Changes to a minibinder against the repressor FrmR

The target is FrmR, a transcriptional repressor from Pseudomonadota. The site on it is a mostly helical surface with a short loop, and the binder is an 89-residue minibinder that meets it with two helices.

Target sequence: MPSTPEEKKKVLTRVRRIRGQIDALERSLESDAECRAILQQIAAVRGAANGLMAEVLESHIRETFDRNDCYSREVSQSVDDTIELVRAYLK

Starting binder sequence: SHVDNYKKGIRLLQEVFAFFSKAKKGYEALLALLESLDDSDDIEKAIKETKQAIKNVTAVLKQLKKFIKLVKREMEEQKEKEKAEAANN

The predicted pose of the binder on its target:
């Protein structure tokens, strides 16, 4: 879960963008847009949802492992390595 | 306890692994669909992006396996430390 007002705002902004993309997809279906255009819009929605999930997961992983001082240097490195890879969805 | 914190961490990582496993399957299904369509510049671009997403998710899954194994190992070391401390009391 986002733990700060700033993190919550980032997540909600992404949610609102996805909502806008869904609205656009609905309008495209209502106007009989080409199958290719519909598939491209679906792919964009899926990519945005994956990016949202990656951001929420980054926040949760850091909260879980960075809050506890008992973890080794190897664990801290694994947090960083994992977050770096997970952030690929944000691009 | 410290062992409980390790257990919570492992549970989270397993859930994250399951999520990305499902995401990978979704990208693989999308890739198969895109490859069945006519070769246009837009479809070729989507194929390239989907293949890159599969590579990225695969790297995430491999790292999560490594991370889970590490945390499990440290949890076992902590259990042994606590057992030894209890035996000395």
């Amino acid at each position: 879960m986002p733990s700060t007002p700033e993190e919550k705002k980032k997540v909600l902004t992404r949610v609102r963008r996805i909502r806008g993309q869904i609205d656009a997809l609905e309008r495209s279906l209502e106007s009989d847009a080409e199958c290719r255009a519909i598939l491209q819009q679906i792919a964009a929605v899926r990519g945005a949802a994956n990016g949202l999930m990656a951001e929420v997961l980054e926040s949760h992983i850091r909260e879980t492992f960075d809050r506890n001082d008992c973890y080794s240097r190897e664990v801290s490195q694994s947090v960083d390595d994992t977050i770096e890879l997970v952030r690929a969805y944000l691009k | 306890s410290h062992v409980d914190n390790y257990k919570k961490g492992i549970r989270l990582l397993q859930e994250v692994f399951a999520f990305f496993s499902k995401a990978k399957k979704g990208y693989e299904a999308l890739l198969a669909l895109l490859e069945s369509l006519d070769d246009s510049d837009d479809i070729e671009k989507a194929i390239k992006e989907t293949k890159q997403a599969i590579k990225n998710v695969t790297a995430v899954l491999k790292q999560l396996k490594k991370f889970i194994k590490l945390v499990k190992r440290e949890m076992e070391e902590q259990k042994e430390k606590e057992k030894a401390e209890a035996a000395n009391n």

The site runs from target Met53 to Tyr89, with Cys70, Tyr71 and Ser72 in the loop. All structures and binding outcomes here are computed, and none is measured. Each mutant carries a change to the binder and is compared with the baseline, the best design up to that point, which at first is the starting sequence.

1. Binder His2, at the start of the first helix, rests against target Cys70. What does H2E do? Result: Predicted binding is about the same, and the baseline keeps His2. Glutamate makes no lasting contact with the target, which suggests that this touch on the loop contributes little.

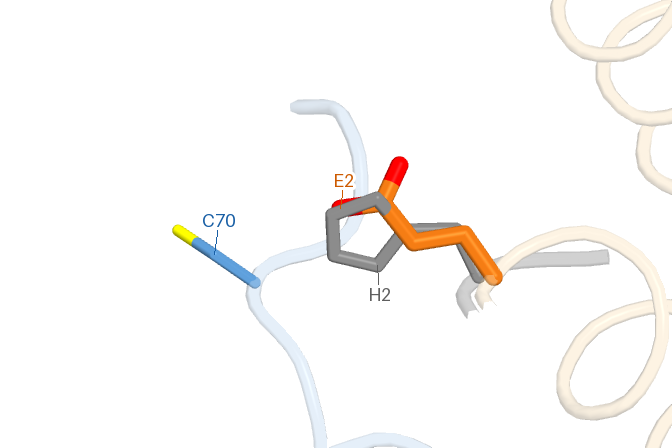
H2E is shown beside target Cys70, with the old side chain in gray, the new one in orange and the target residue in blue. Here and below, any dashes link polar atoms that lie close in one sampled model; some don't hold up in repeat predictions, and the text doesn't count them.

2. Binder Val60, in the second helix, lies against target Leu85 and Val86. How does V60L fare? Result: The mutant is predicted to bind more tightly and becomes the baseline. Leu60 meets the same residues, while binder Phe20 loses contact with target Val86. The longer side chain probably fills the space over this hydrophobic patch more fully.

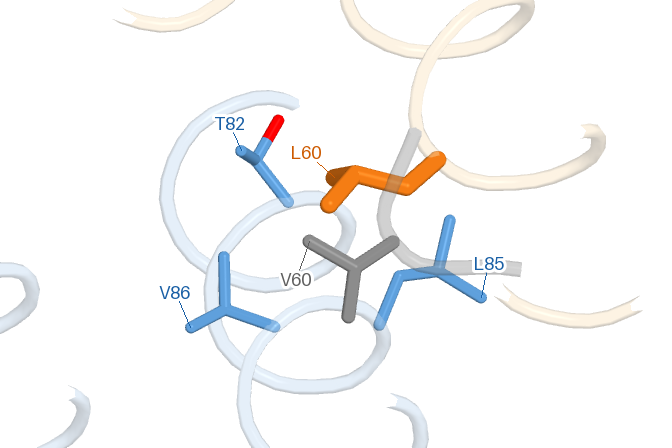
V60L is shown with target Thr82, Leu85 and Val86.

3. In the first helix, binder Phe19 touches target Met53. What follows from F19Y? Result: The modelled interface is about as good as before, so Phe19 stays. Tyrosine keeps the contact with Met53, and its added hydroxyl appears to bring neither benefit nor cost.

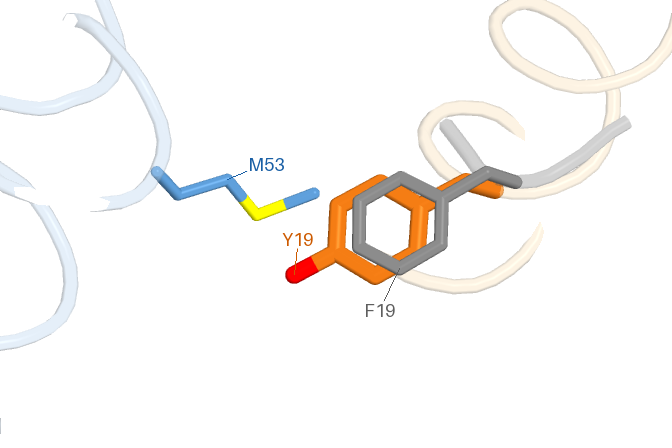
F19Y is shown next to target Met53.

4. Binder Leu60 covers target Leu85 and Val86. What is the effect of L60R? Result: Predicted binding is far weaker, and the baseline retains Leu60. The mutant cannot be placed reliably on the target, so its contacts are unknown. A likely cause is the cost of burying a charged group against hydrocarbon side chains, where valine and leucine both fit.

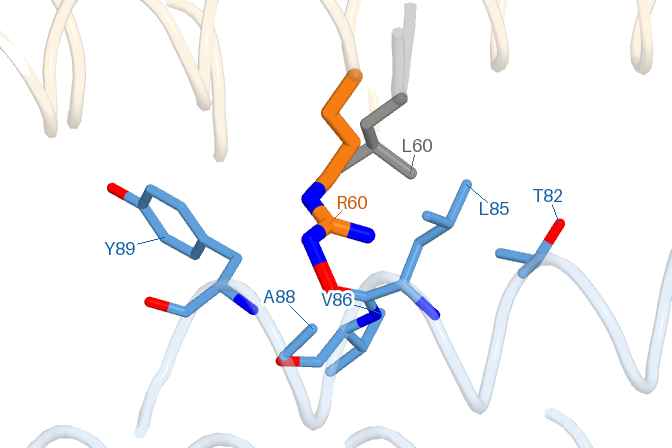
L60R is shown among target Thr82, Leu85, Val86, Ala88 and Tyr89.

5. Binder Val16, in the first helix, contacts target Leu57. What happens with V16L? Result: The modelled interface improves, and Leu16 joins Leu60 in the baseline. The leucine sits against target Ile61 instead, and the contacts of binder Phe20 with target Leu57 and binder Gln63 with target Asp81 drop away. Its extra reach may give a closer hydrophobic fit, and leucine also generally suits a helix better than valine does.

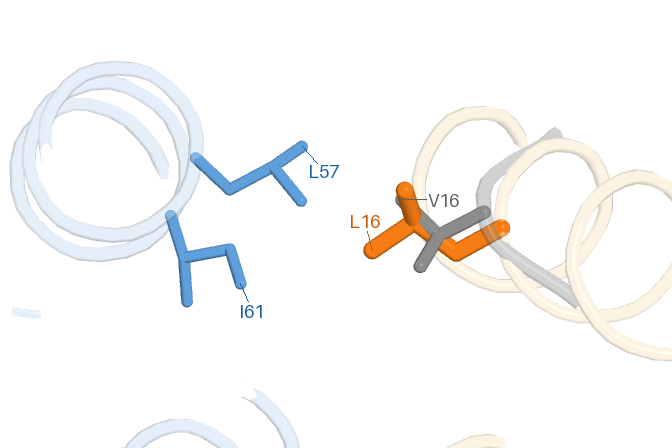
V16L is shown with target Leu57 and Ile61.

6. From the second helix, binder Phe67 nestles among target Phe65, Val75, Ser78, Val79 and Thr82. How does F67Q compare? Result: This mutant is predicted to bind worse, so Phe67 remains. Glutamine touches Ser78 and hydrogen-bonds to Thr82 but leaves Phe65, Val75 and Val79. Nearby, binder Gln63 gains a hydrogen bond to target Ser78 and a contact with Asp81, and binder Val71 reaches target Val75. These additions apparently cannot replace an aromatic ring in a largely nonpolar hollow.

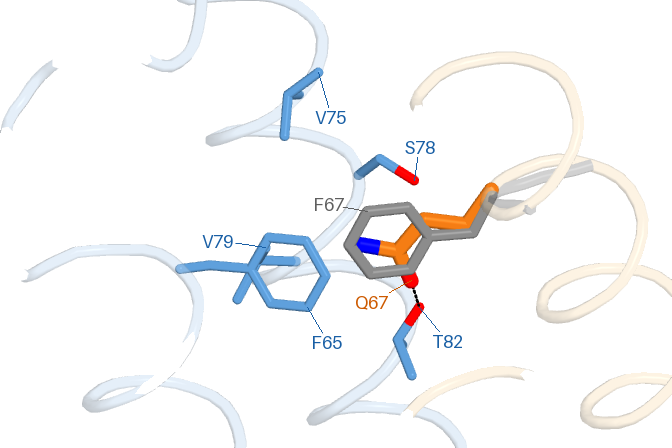
F67Q is shown amid target Phe65, Val75, Ser78, Val79 and Thr82.

7. Binder Leu70, a turn further along the second helix, leans on target Glu74 and Val75. What does L70Y do? Result: Predicted binding holds roughly level, and the change is not kept. Tyrosine touches only target Glu74, while binder Val71 picks up target Val75. Gains along the second helix may offset contacts that binder His2, Asn5 and Tyr6 lose with the target loop.

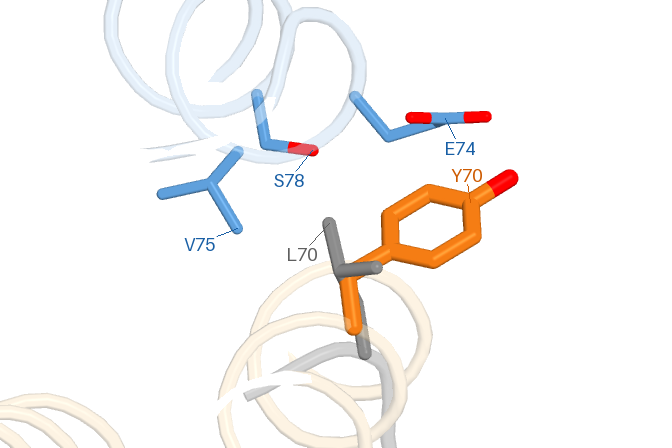
L70Y is shown with target Glu74, Val75 and Ser78.

8. Binder Val57, in the second helix, sits against target Tyr89. What comes of V57K? Result: The modelled interface deteriorates, and Val57 is retained. Lysine hydrogen-bonds to the backbone of Tyr89, but binder Phe20 and Tyr27 both lose contact with that residue, with Phe20 moving to target Leu90. Binder Asn56 also loses its hydrogen bond to the backbone of target Ala88. The long, charged side chain seems to unsettle the cluster around Tyr89.

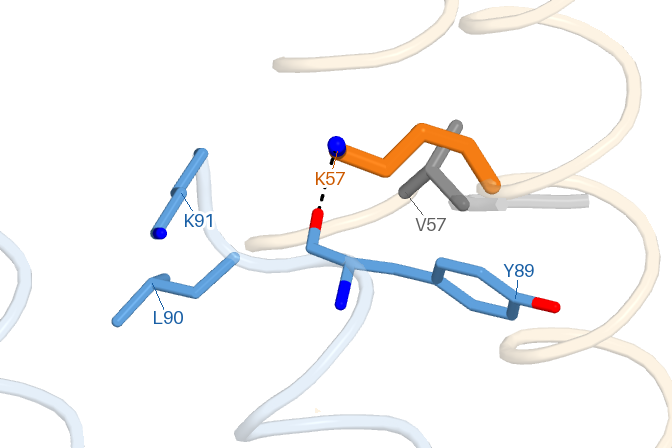
V57K is shown near target Tyr89, Leu90 and Lys91.

9. Binder Leu70 still touches target Glu74 and Val75. How does the smaller side chain of L70V fare? Result: The mutant is predicted to bind about as well as the baseline, which stays as it is. Valine keeps the contact with target Glu74 but not Val75, and binder Asn5 and Tyr6 lose their hydrogen bonds to the target loop. Reaching Val75 from this position appears dispensable.

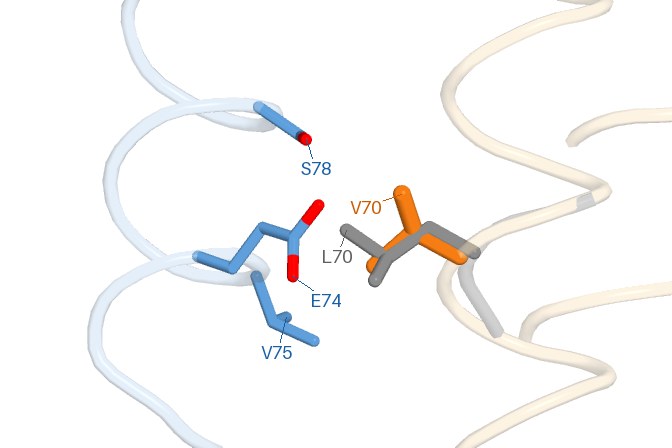
L70V is shown beside target Glu74, Val75 and Ser78.

10. Binder Phe20, in the first helix, meets target Tyr89. What is the effect of F20L? Result: Predicted binding is weaker, so the baseline keeps Phe20. Leucine still touches Tyr89, but binder Leu12 and Leu16 both come away from target Ile61. The larger aromatic side chain may help seat the first helix, which would explain losses a turn or two from the change.

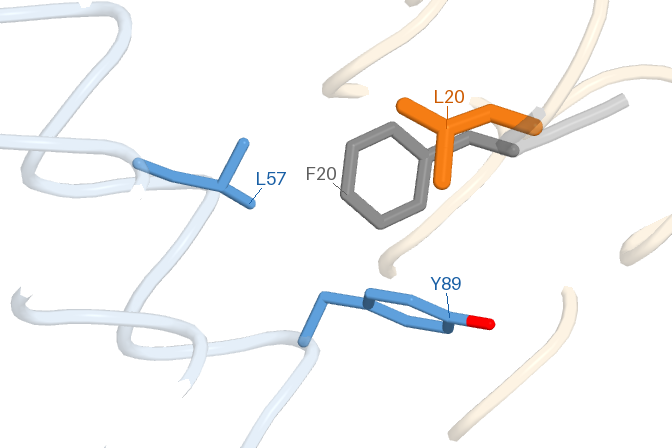
F20L is shown with target Leu57 and Tyr89.

11. Early in the first helix, binder Tyr6 lies against target Cys70 and Tyr71 and hydrogen-bonds to the Cys70 backbone. What happens with Y6R? Result: There is little difference in predicted binding, and Tyr6 stays. Arginine keeps only the contact with Tyr71, while binder Gln63 regains target Asp81. As with H2E, the hold on target Cys70 seems to matter little.

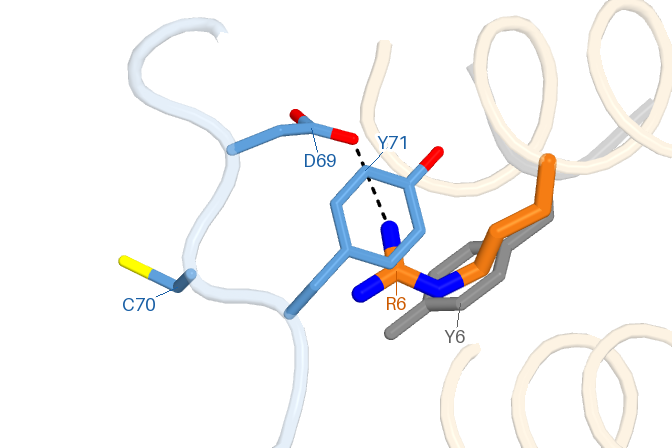
Y6R is shown alongside target Asp69, Cys70 and Tyr71.

12. Binder Leu70 offers a nonpolar side chain to target Glu74 and Val75. What does L70E do? Result: The modelled interface neither improves nor deteriorates appreciably, and Leu70 remains. The glutamate touches the like-charged target Glu74 and hydrogen-bonds to target Ser78, while some contacts with the target loop are lost. The new bond may balance the repulsion, but since tyrosine and valine are also tolerated, the simpler inference is that this position is permissive.

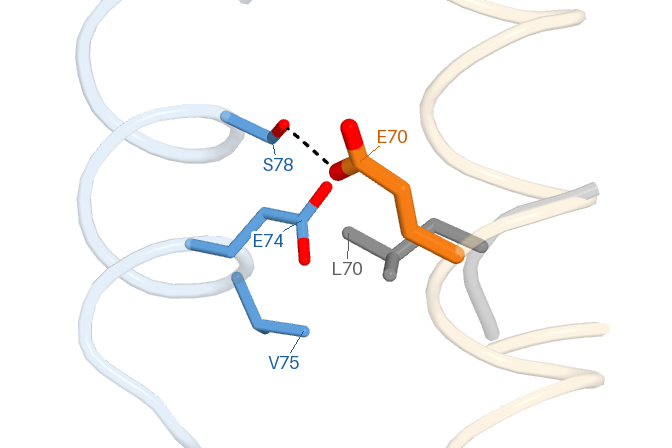
L70E is shown with target Glu74, Val75 and Ser78.

13. Binder Leu64, in the second helix, only grazes target Thr82. How does L64I compare? Result: Predicted binding is essentially unchanged, and so the baseline stands. Isoleucine brushes Thr82 just as lightly, and binder Gln63 picks up target Asp81. Swapping similar side chains at such a marginal contact probably makes little difference to the target.

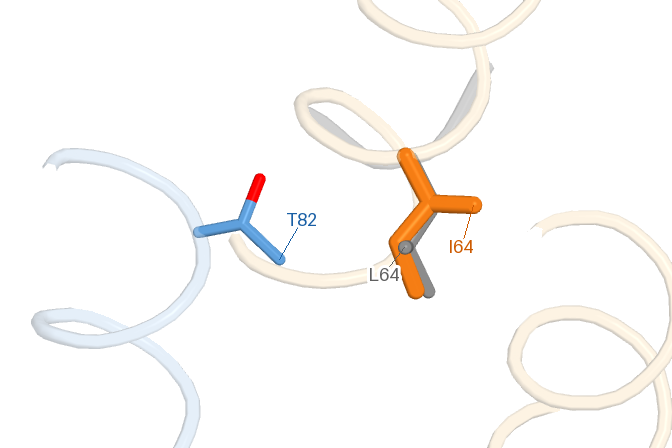
L64I is shown next to target Thr82.

14. Binder Tyr27, in the first helix, rests on target Tyr89. What follows from Y27D? Result: The mutant is predicted to bind better, and Asp27 enters the baseline. Aspartate stays in contact with Tyr89 and adds a hydrogen bond to it. Binder Ala23 now touches Tyr89 too, and binder Phe20 regains target Leu57 and Val86. A short hydrogen-bond acceptor plausibly secures the target tyrosine while letting the helix settle closer.

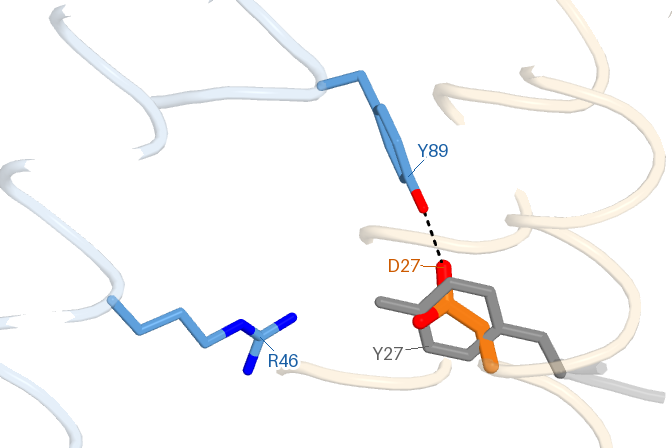
Y27D is shown with target Arg46 and Tyr89.

15. Binder Glu49, in the second helix, has no consistent contact with the target. What comes of E49D? Result: Predicted binding stays much the same, and Glu49 is kept. Aspartate does not engage the target either, so shortening the side chain while keeping its charge likely leaves the interface alone.

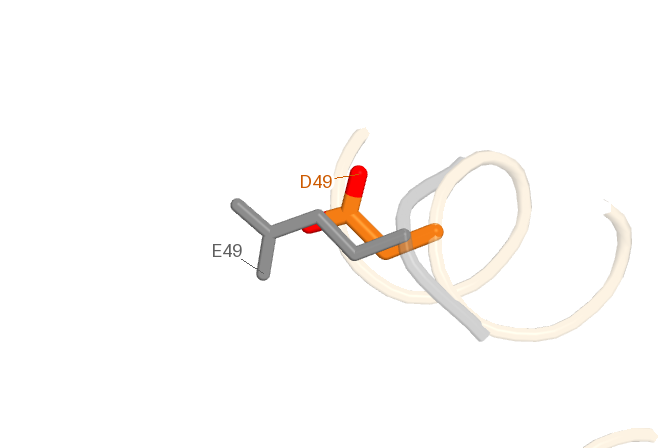
E49D is shown with no target residue near enough to draw.

16. Binder Ala84 lies toward the end of the second helix, clear of the target. How does A84E fare? Result: The mutant is predicted to bind about equally well, and the change is not carried forward. Glutamate also finds no partner on the target, presumably because it is too far from the site.

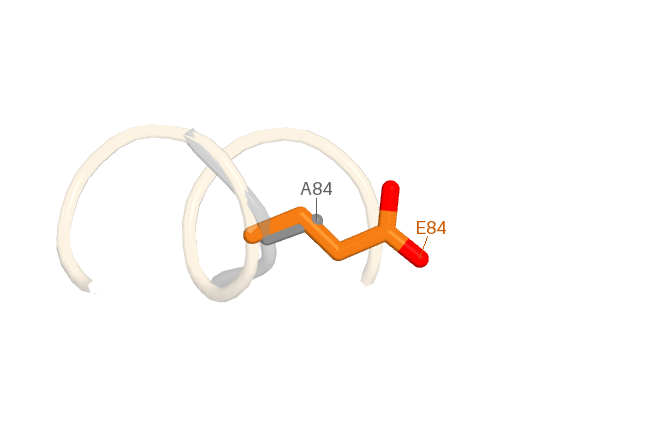
A84E is shown without target residues, as none lies close by.

The best design overall carries V16L/Y27D/V60L. Its predicted binding is far stronger than that of the starting design, and its interface is modelled with confidence.

Final binder sequence: SHVDNYKKGIRLLQELFAFFSKAKKGDEALLALLESLDDSDDIEKAIKETKQAIKNVTALLKQLKKFIKLVKREMEEQKEKEKAEAANN

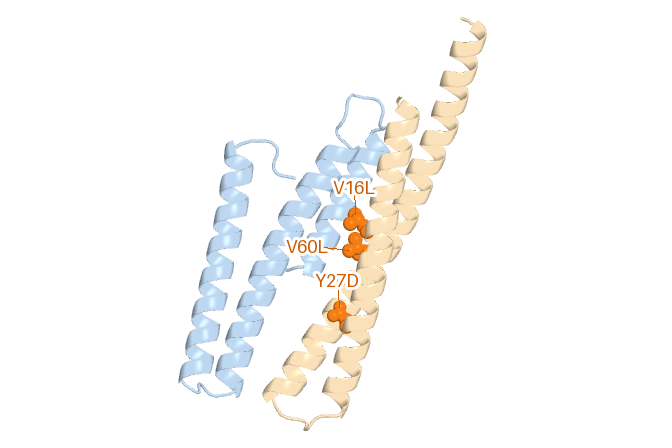
The whole final complex is shown with the target in pale blue, the binder in pale orange and the side chains of V16L/Y27D/V60L as orange spheres.

For this target, the predictions favor a broad hydrophobic face spread over both binder helices. Leucine is preferred to valine at binder position 60, over target Leu85 and Val86, and at binder position 16, against target Ile61. Phenylalanine is preferred to glutamine at binder position 67, among target Phe65, Val75 and Val79, and to leucine at binder position 20, which in the final design touches target Leu57, Val86 and Tyr89. Around target Tyr89, the favored arrangement has the binder's compact, nonpolar Val57 and its short, hydrogen-bonding Asp27. Binder Leu12, Leu13, Gln63 and Val71 also line the interface, and binder Arg73 forms a salt bridge with target Glu74, but no mutant tests their importance.

Binder positions 2, 6, 19, 49, 64, 70 and 84 accept the changes tried with no clear predicted gain. What the predictions disfavor is a long, positively charged side chain at binder position 57 or, above all, 60, and giving up the ring at 20 or 67. At positions 57 and 67, a new hydrogen bond does not appear to repay the loss of nonpolar packing.